User: The target is an archaeal thioredoxin: MSSPEATSAPIHVESSDHLDELITDHEVVLVDYHAEWCGPCKMLEPTVEEIAEETDAVVAKVDIDELQELARSQQIRSVPTLQFYAHGEQLKEVIGVQSKEDLVDIIDAAA

The starting binder is: QDYYVYREPGLYIIYLRLPKDVAELIYIKDENGPSLILIYDGETYEGEEAIEKLRELLEEENKERAFEDIMEFLAAQ

Co-folded model of the target and the binder:
Amino acid sequence: MSSPEATSAPIHVESSDHLDELITDHEVVLVDYHAEWCGPCKMLEPTVEEIAEETDAVVAKVDIDELQELARSQQIRSVPTLQFYAHGEQLKEVIGVQSKEDLVDIIDAAA
Amino acid sequence: QDYYVYREPGLYIIYLRLPKDVAELIYIKDENGPSLILIYDGETYEGEEAIEKLRELLEEENKERAFEDIMEFLAAQ
């Protein structure tokens, strides 16, 4: 496997460059900004795992404590924050815990 | 970024990353009115005590503006 992140599971983002590559190289990307201390983020984990498994979207997880400059540059003030990219462009941002159905609807509309 | 917010109707959790621990300021607005709880370093503070402790924590970090911003944010909810 040339990239362990190119699977049916969420990808741990290692750097700002890594996120840029994911957004550029894949048709639809869901970016999940989260933190270890964020209870609602843990509630969302099964949902984003299912999305990675069941849709063509790439799920990229950004730990805001690991990538503080990236989180700041994106003006992330709430966790969880979900950003949807299609063809390299940000289409939508939603904040807080969302249902799988709502997230899939956004992904389907982006494709 | 001085703090992060989780929000949904009637529930706001403000997370403050401090050197020793993350402080959680929980604001609940329901049929009985607002409740405010601060959890930090294994201790729980309620109401006015939560506000006083939050101020103390932020002043220790020279973040008085963040305290005012948080109080203004909550007042608008």

All structures and binding effects discussed here are computed, not measured.

Would the binder edit Tyr3Asn likely compromise its hold on the target?

Expert: Yes, the predicted hold weakens, so the starting binder remains the reference, the design each candidate is built on and compared with. Tyr3, in the binder's first strand, only grazes target Arg77. With asparagine there is no reliable pose, which so faint a contact does not explain.

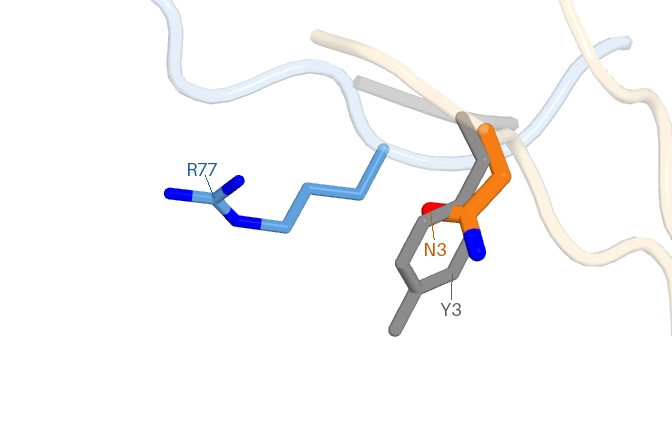
Tyr3Asn beside target Arg77, with the old side chain gray, the new one orange and target residues blue. These views use one predicted model apiece and draw its polar contacts as dashes; the text goes by what most predictions agree on, which may be fewer bonds.

User: In what direction, if any, would Val5Arg/Tyr15Ala move binding?

Expert: Downward, by prediction, so both edits are dropped. Val5 pairs its backbone with those of target Arg77 and Val79, while Tyr15, in the second strand, rests against target Trp37. The candidate cannot be placed confidently, and neither edit can be blamed alone.

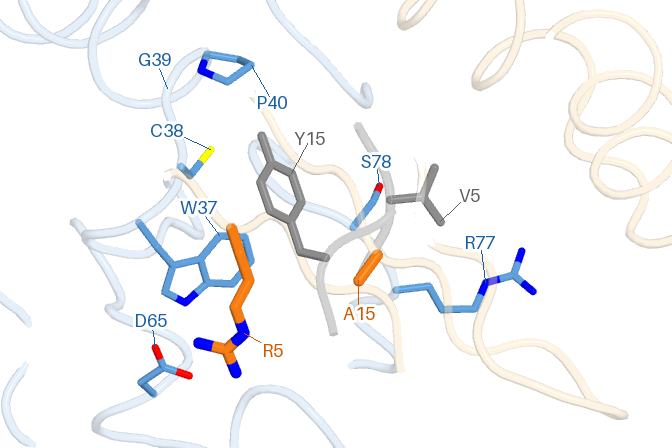
Val5Arg/Tyr15Ala with target residues including Trp37, Arg77 and Ser78.

User: Predict the outcome of Tyr4Val on complex formation.

Expert: Complex formation is predicted to be disfavoured, and the reference stands. Tyr4, in the first strand, nestles among target Trp37, Ile64, Ile76, Arg77 and Val79. Valine gives no dependable pose, probably because it is too small to span this largely hydrophobic patch.

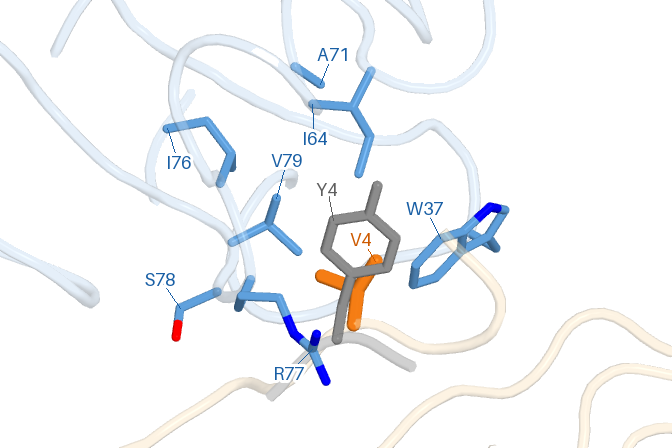
Tyr4Val amid target Trp37, Ile64, Ile76, Arg77 and Val79.

User: Would Val22Ile likely loosen the binder's hold?

Expert: Unlikely; the predicted hold stays about the same, and valine is retained. Either residue at this third-strand position leans on target Trp37, so the extra carbon seems to add little.

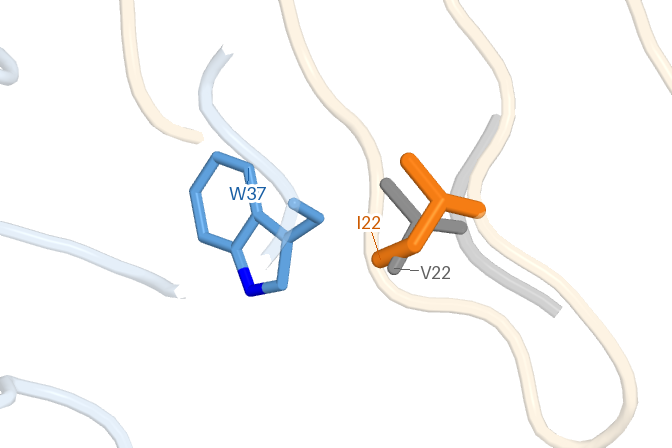
Val22Ile next to target Trp37.

User: Which way, if at all, would Tyr15Ile move binding?

Expert: Downward in the prediction, so tyrosine stays. Its ring lies against target Trp37, whereas the isoleucine candidate has an uncertain placement. A branched aliphatic side chain may be a poor substitute for a flat ring beside tryptophan.

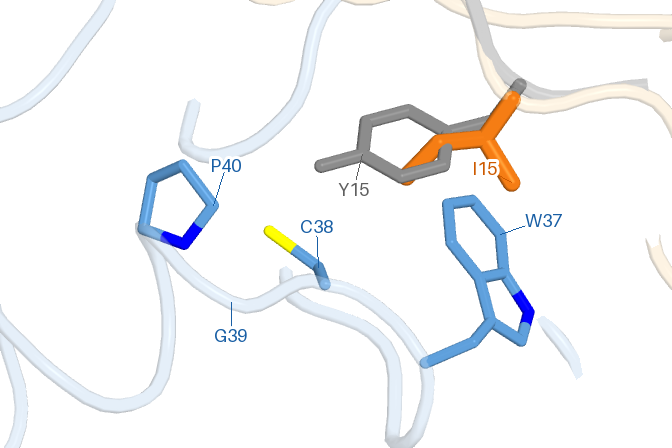
Tyr15Ile laid onto the earlier design's pose, near target Trp37, Cys38, Gly39 and Pro40.

User: What is the forecast for complex formation with Tyr3Trp?

Expert: It is predicted to be favoured, and this candidate becomes the reference. Tryptophan, like tyrosine, only brushes target Arg77, but binder Val5 gains packing against target Ser78. The larger ring may help seat the first strand, though its own contact reveals little.

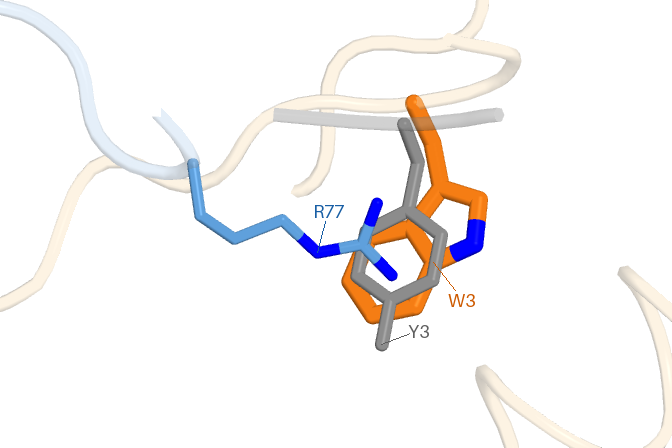
Tyr3Trp alongside target Arg77.

User: Would Leu58Ala likely compromise the hold on the target?

Expert: Unlikely; the hold is predicted to tighten, and Ala58 joins Trp3 in the reference. The position lies in the binder's first helix, where neither residue keeps a steady contact with the target. The contacts do not explain this gain.

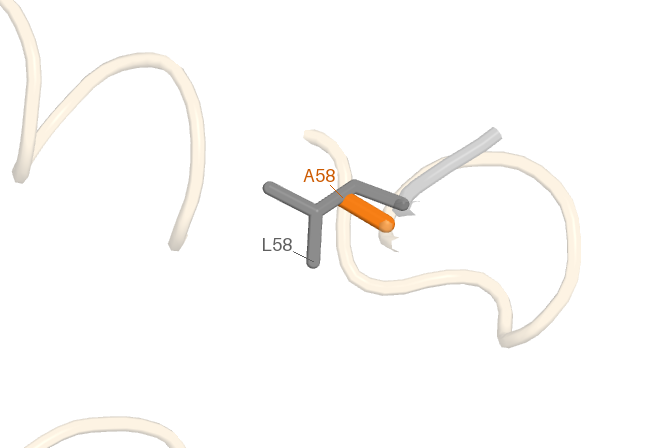
Leu58Ala, with no target residue close enough to be drawn.

User: In what direction, if any, would Ile13Val shift binding?

Expert: Downward, as modelled, so isoleucine stays. Neither residue at this second-strand position touches the target consistently, and the candidate falls behind even though binder Gln1 gains packing against target Arg77. The interface offers no clear cause.

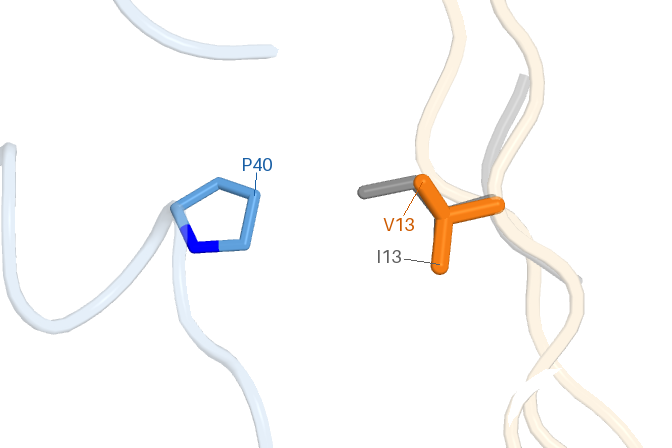
Ile13Val with target Pro40.

User: Predict how Arg7Gln affects complex formation.

Expert: Complex formation is expected to be favoured, and Gln7 is carried forward. Arginine at this first-strand position only skims target Ser78 and Ile95. Glutamine hydrogen-bonds to Ser78 and packs against Ile95, while binder Trp3 gains a backbone hydrogen bond with target Arg77. A shorter, neutral amide plausibly fits better where a hydroxyl sits beside a hydrophobic side chain.

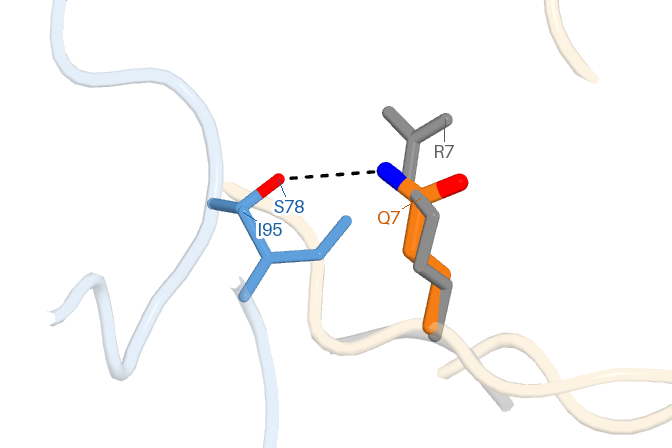
Arg7Gln with target Ser78 and Ile95.

User: Is Tyr15Leu likely to compromise the hold?

Expert: Yes, the predicted loss is large, and the edit is discarded. In the current reference, Tyr15 touches both Trp37 and Val79 of the target. Leucine leaves the pose unresolved, as isoleucine does, suggesting that hydrophobicity alone is not enough here.

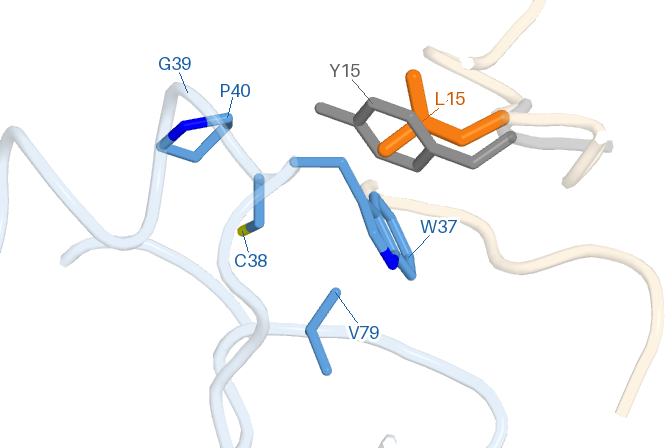
Tyr15Leu near target Trp37, Cys38 and Val79.

User: Where, if anywhere, would Tyr6Ile/Gln7Leu take binding?

Expert: Sharply downward, by prediction, leaving the reference unchanged. Tyr6, in the first strand, lies against target Pro40, Pro80 and Gly96, and Gln7 engages target Ser78 and Ile95. The candidate has no trustworthy pose. Losing the ring, the hydrogen-bonding amide or both could be responsible.

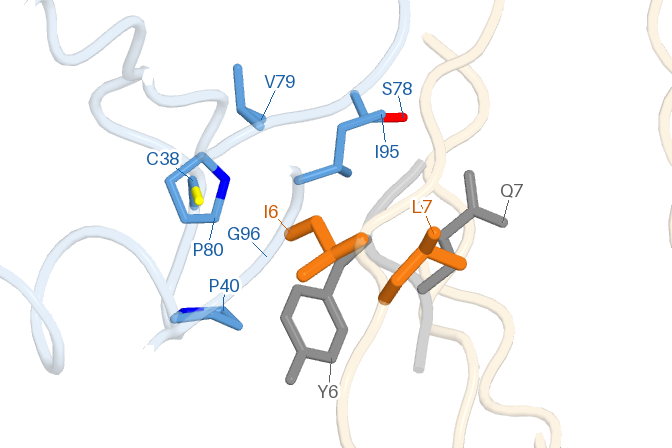
Tyr6Ile/Gln7Leu with target Pro40, Ser78, Pro80, Ile95 and Gly96.

User: What outcome would Val5Glu have for complex formation?

Expert: It is predicted to be disfavoured, so valine remains. Glutamate keeps the backbone pairing with target Arg77 and Val79 and hydrogen-bonds to target Ser78, but lacks valine's packing against Arg77. Binder Gln7 loses its contacts with Ser78 and Ile95, and binder Gln1 loses a hydrogen bond to Arg77. Glutamate may compete with Gln7 for the same serine, so that one new bond costs several other contacts.

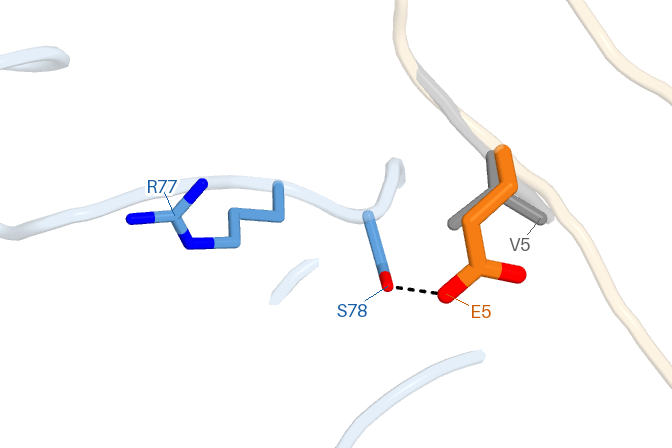
Val5Glu beside target Arg77 and Ser78.

User: Would Tyr4Asp likely weaken the binder's hold?

Expert: Yes, severely in the prediction, and Tyr4 is kept. Its packing with target Trp37, Ile64, Ile76, Arg77 and Val79 gives way to an uncertain pose. Like valine, aspartate is probably too small, and it also brings a charge that would be costly to bury among nonpolar side chains.

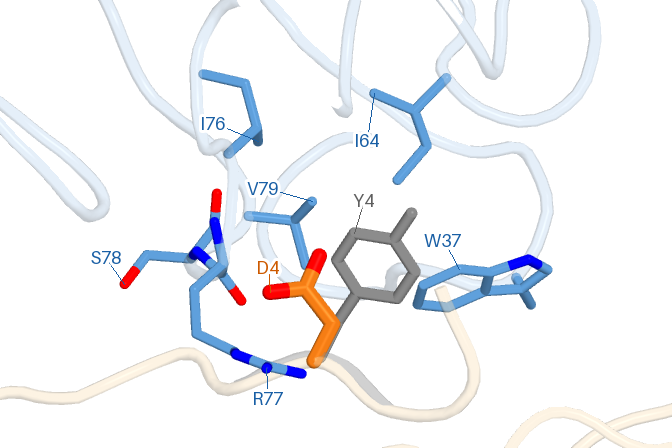
Tyr4Asp laid onto the earlier design's pose, among target Trp37, Ile64, Ile76, Arg77 and Val79.

User: In what direction, if any, would Gln7Met move binding?

Expert: Downward, as computed, so glutamine stays. Methionine makes only glancing contact with target Ser78, without the hydrogen bond or the packing against target Ile95. Binder Trp3 also loses its backbone bond to target Arg77, and binder Tyr6 its contact with target Gly96. Since methionine is similar in size, the polar amide appears to be what matters.

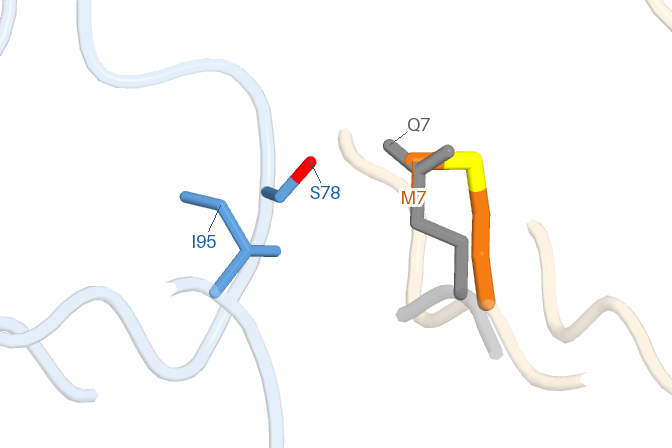
Gln7Met near target Ser78 and Ile95.

User: Predict the outcome of Tyr4Val/Tyr6Leu on complex formation.

Expert: Complex formation is predicted to be strongly disfavoured, and neither edit is kept. Tyr4's ring leaves the patch around target Trp37, Tyr6's leaves target Pro40, Pro80 and Gly96, and no convincing pose remains. Tyr4Val alone is harmful in an earlier reference, so the share due to Tyr6Leu is unclear.

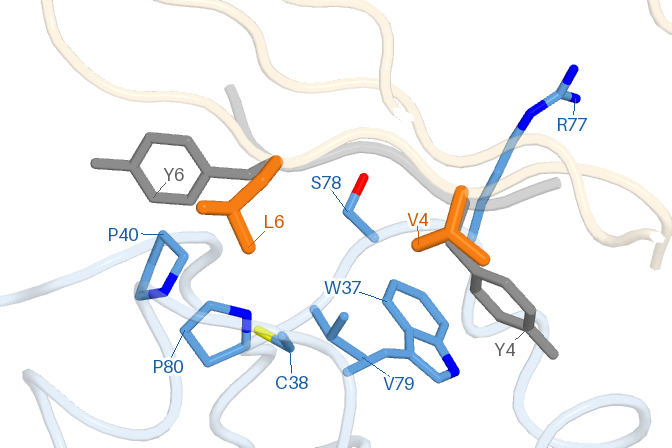
Tyr4Val/Tyr6Leu with target Trp37, Pro40, Val79 and Pro80.

User: Would Val5Met likely compromise the hold?

Expert: Unlikely; the modelled hold is about the same, and the reference keeps valine. Methionine preserves the backbone pairing with target Arg77 and Val79 and the packing against Arg77 and Ser78, although binder Tyr4 and Tyr15 lose contact with Val79. This position seems to allow some variety in nonpolar side chains.

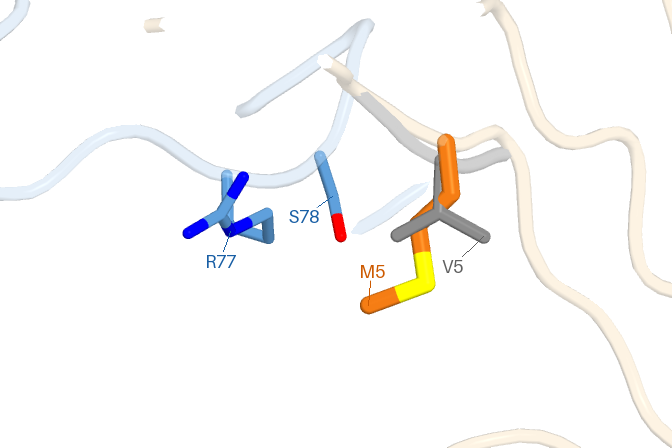
Val5Met alongside target Arg77 and Ser78.

User: Which way, if at all, would Tyr6Gln shift binding?

Expert: Steeply downward, by prediction, so Tyr6 remains. Without its ring against target Pro40, Pro80 and Gly96, the binder cannot be positioned reliably. Aromatic faces stack well on prolines, and a flexible polar side chain probably cannot supply that surface.

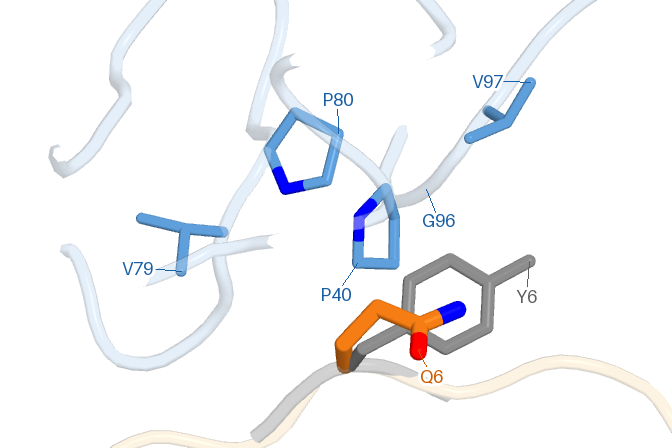
Tyr6Gln near target Pro40, Pro80 and Gly96.

User: What does Tyr15Met do to complex formation?

Expert: It is predicted to be heavily disfavoured, and the reference holds. Tyrosine's contacts with target Trp37 and Val79 are replaced by no well-defined pose. Even a long, adaptable hydrophobic chain falls short, which again points to a need for the ring.

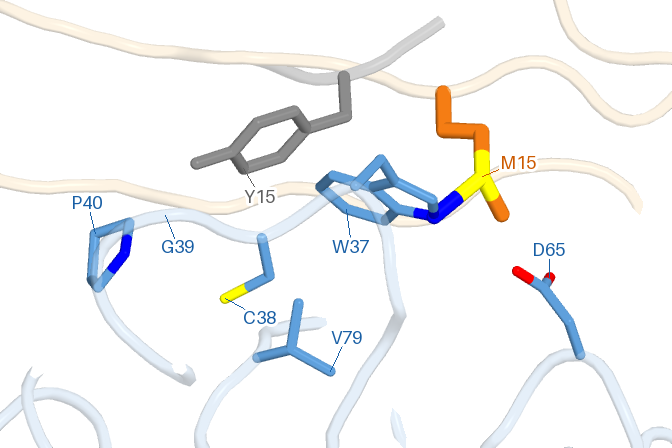
Tyr15Met with target Trp37, Cys38, Asp65 and Val79.

User: Would Tyr15Phe/Asp69Glu likely compromise the hold on the target?

Expert: Unlikely; the hold is expected to tighten, and both edits enter the reference. Phe15 keeps a ring against target Trp37 and Val79 and adds contact with target Cys38. In the binder's second helix, Asp69 has no lasting target contact, whereas the longer Glu69 forms a salt bridge with target Arg77. Either change could help, and their contributions cannot be separated.

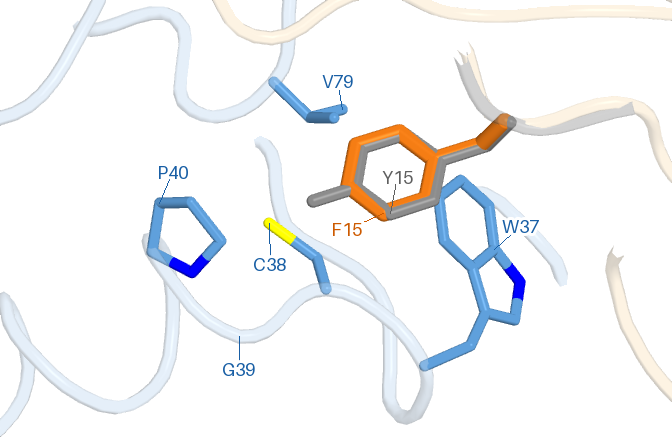
Tyr15Phe near target Trp37, Cys38 and Val79.

User: Which design is best overall, and what does this target want from a binder?

Expert: The best carries Tyr3Trp/Arg7Gln/Tyr15Phe/Leu58Ala/Asp69Glu and is predicted to bind far better than the start: QDWYVYQEPGLYIIFLRLPKDVAELIYIKDENGPSLILIYDGETYEGEEAIEKLRELAEEENKERAFEEIMEFLAAQ

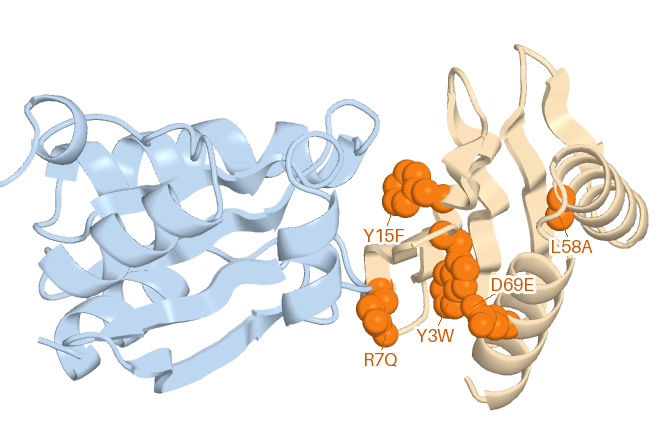
The whole final complex, with the target pale blue, the binder pale orange and side chains that differ from the start as orange spheres.

The predictions favour a first strand that pairs its backbone with target Arg77 and Val79 through binder position 5, where valine or methionine serves. Around it they favour three aromatic binder residues: Tyr4 in the hydrophobic patch by target Trp37 and Ile64, Tyr6 against target Pro40 and Pro80, and phenylalanine or tyrosine at position 15 against target Trp37.

Polar contacts complete the modelled interface. Binder Gln7 bonds to target Ser78, binder Arg17 pairs with target Asp65, and binder Gln1, Trp3 and Glu69 all engage target Arg77. The predictions also prefer binder Ala58 and Ile13, for reasons the contacts do not show.

They disfavour non-aromatic replacements at binder positions 4, 6 and 15, asparagine at 3, glutamate at 5, and arginine or methionine in place of glutamine at 7.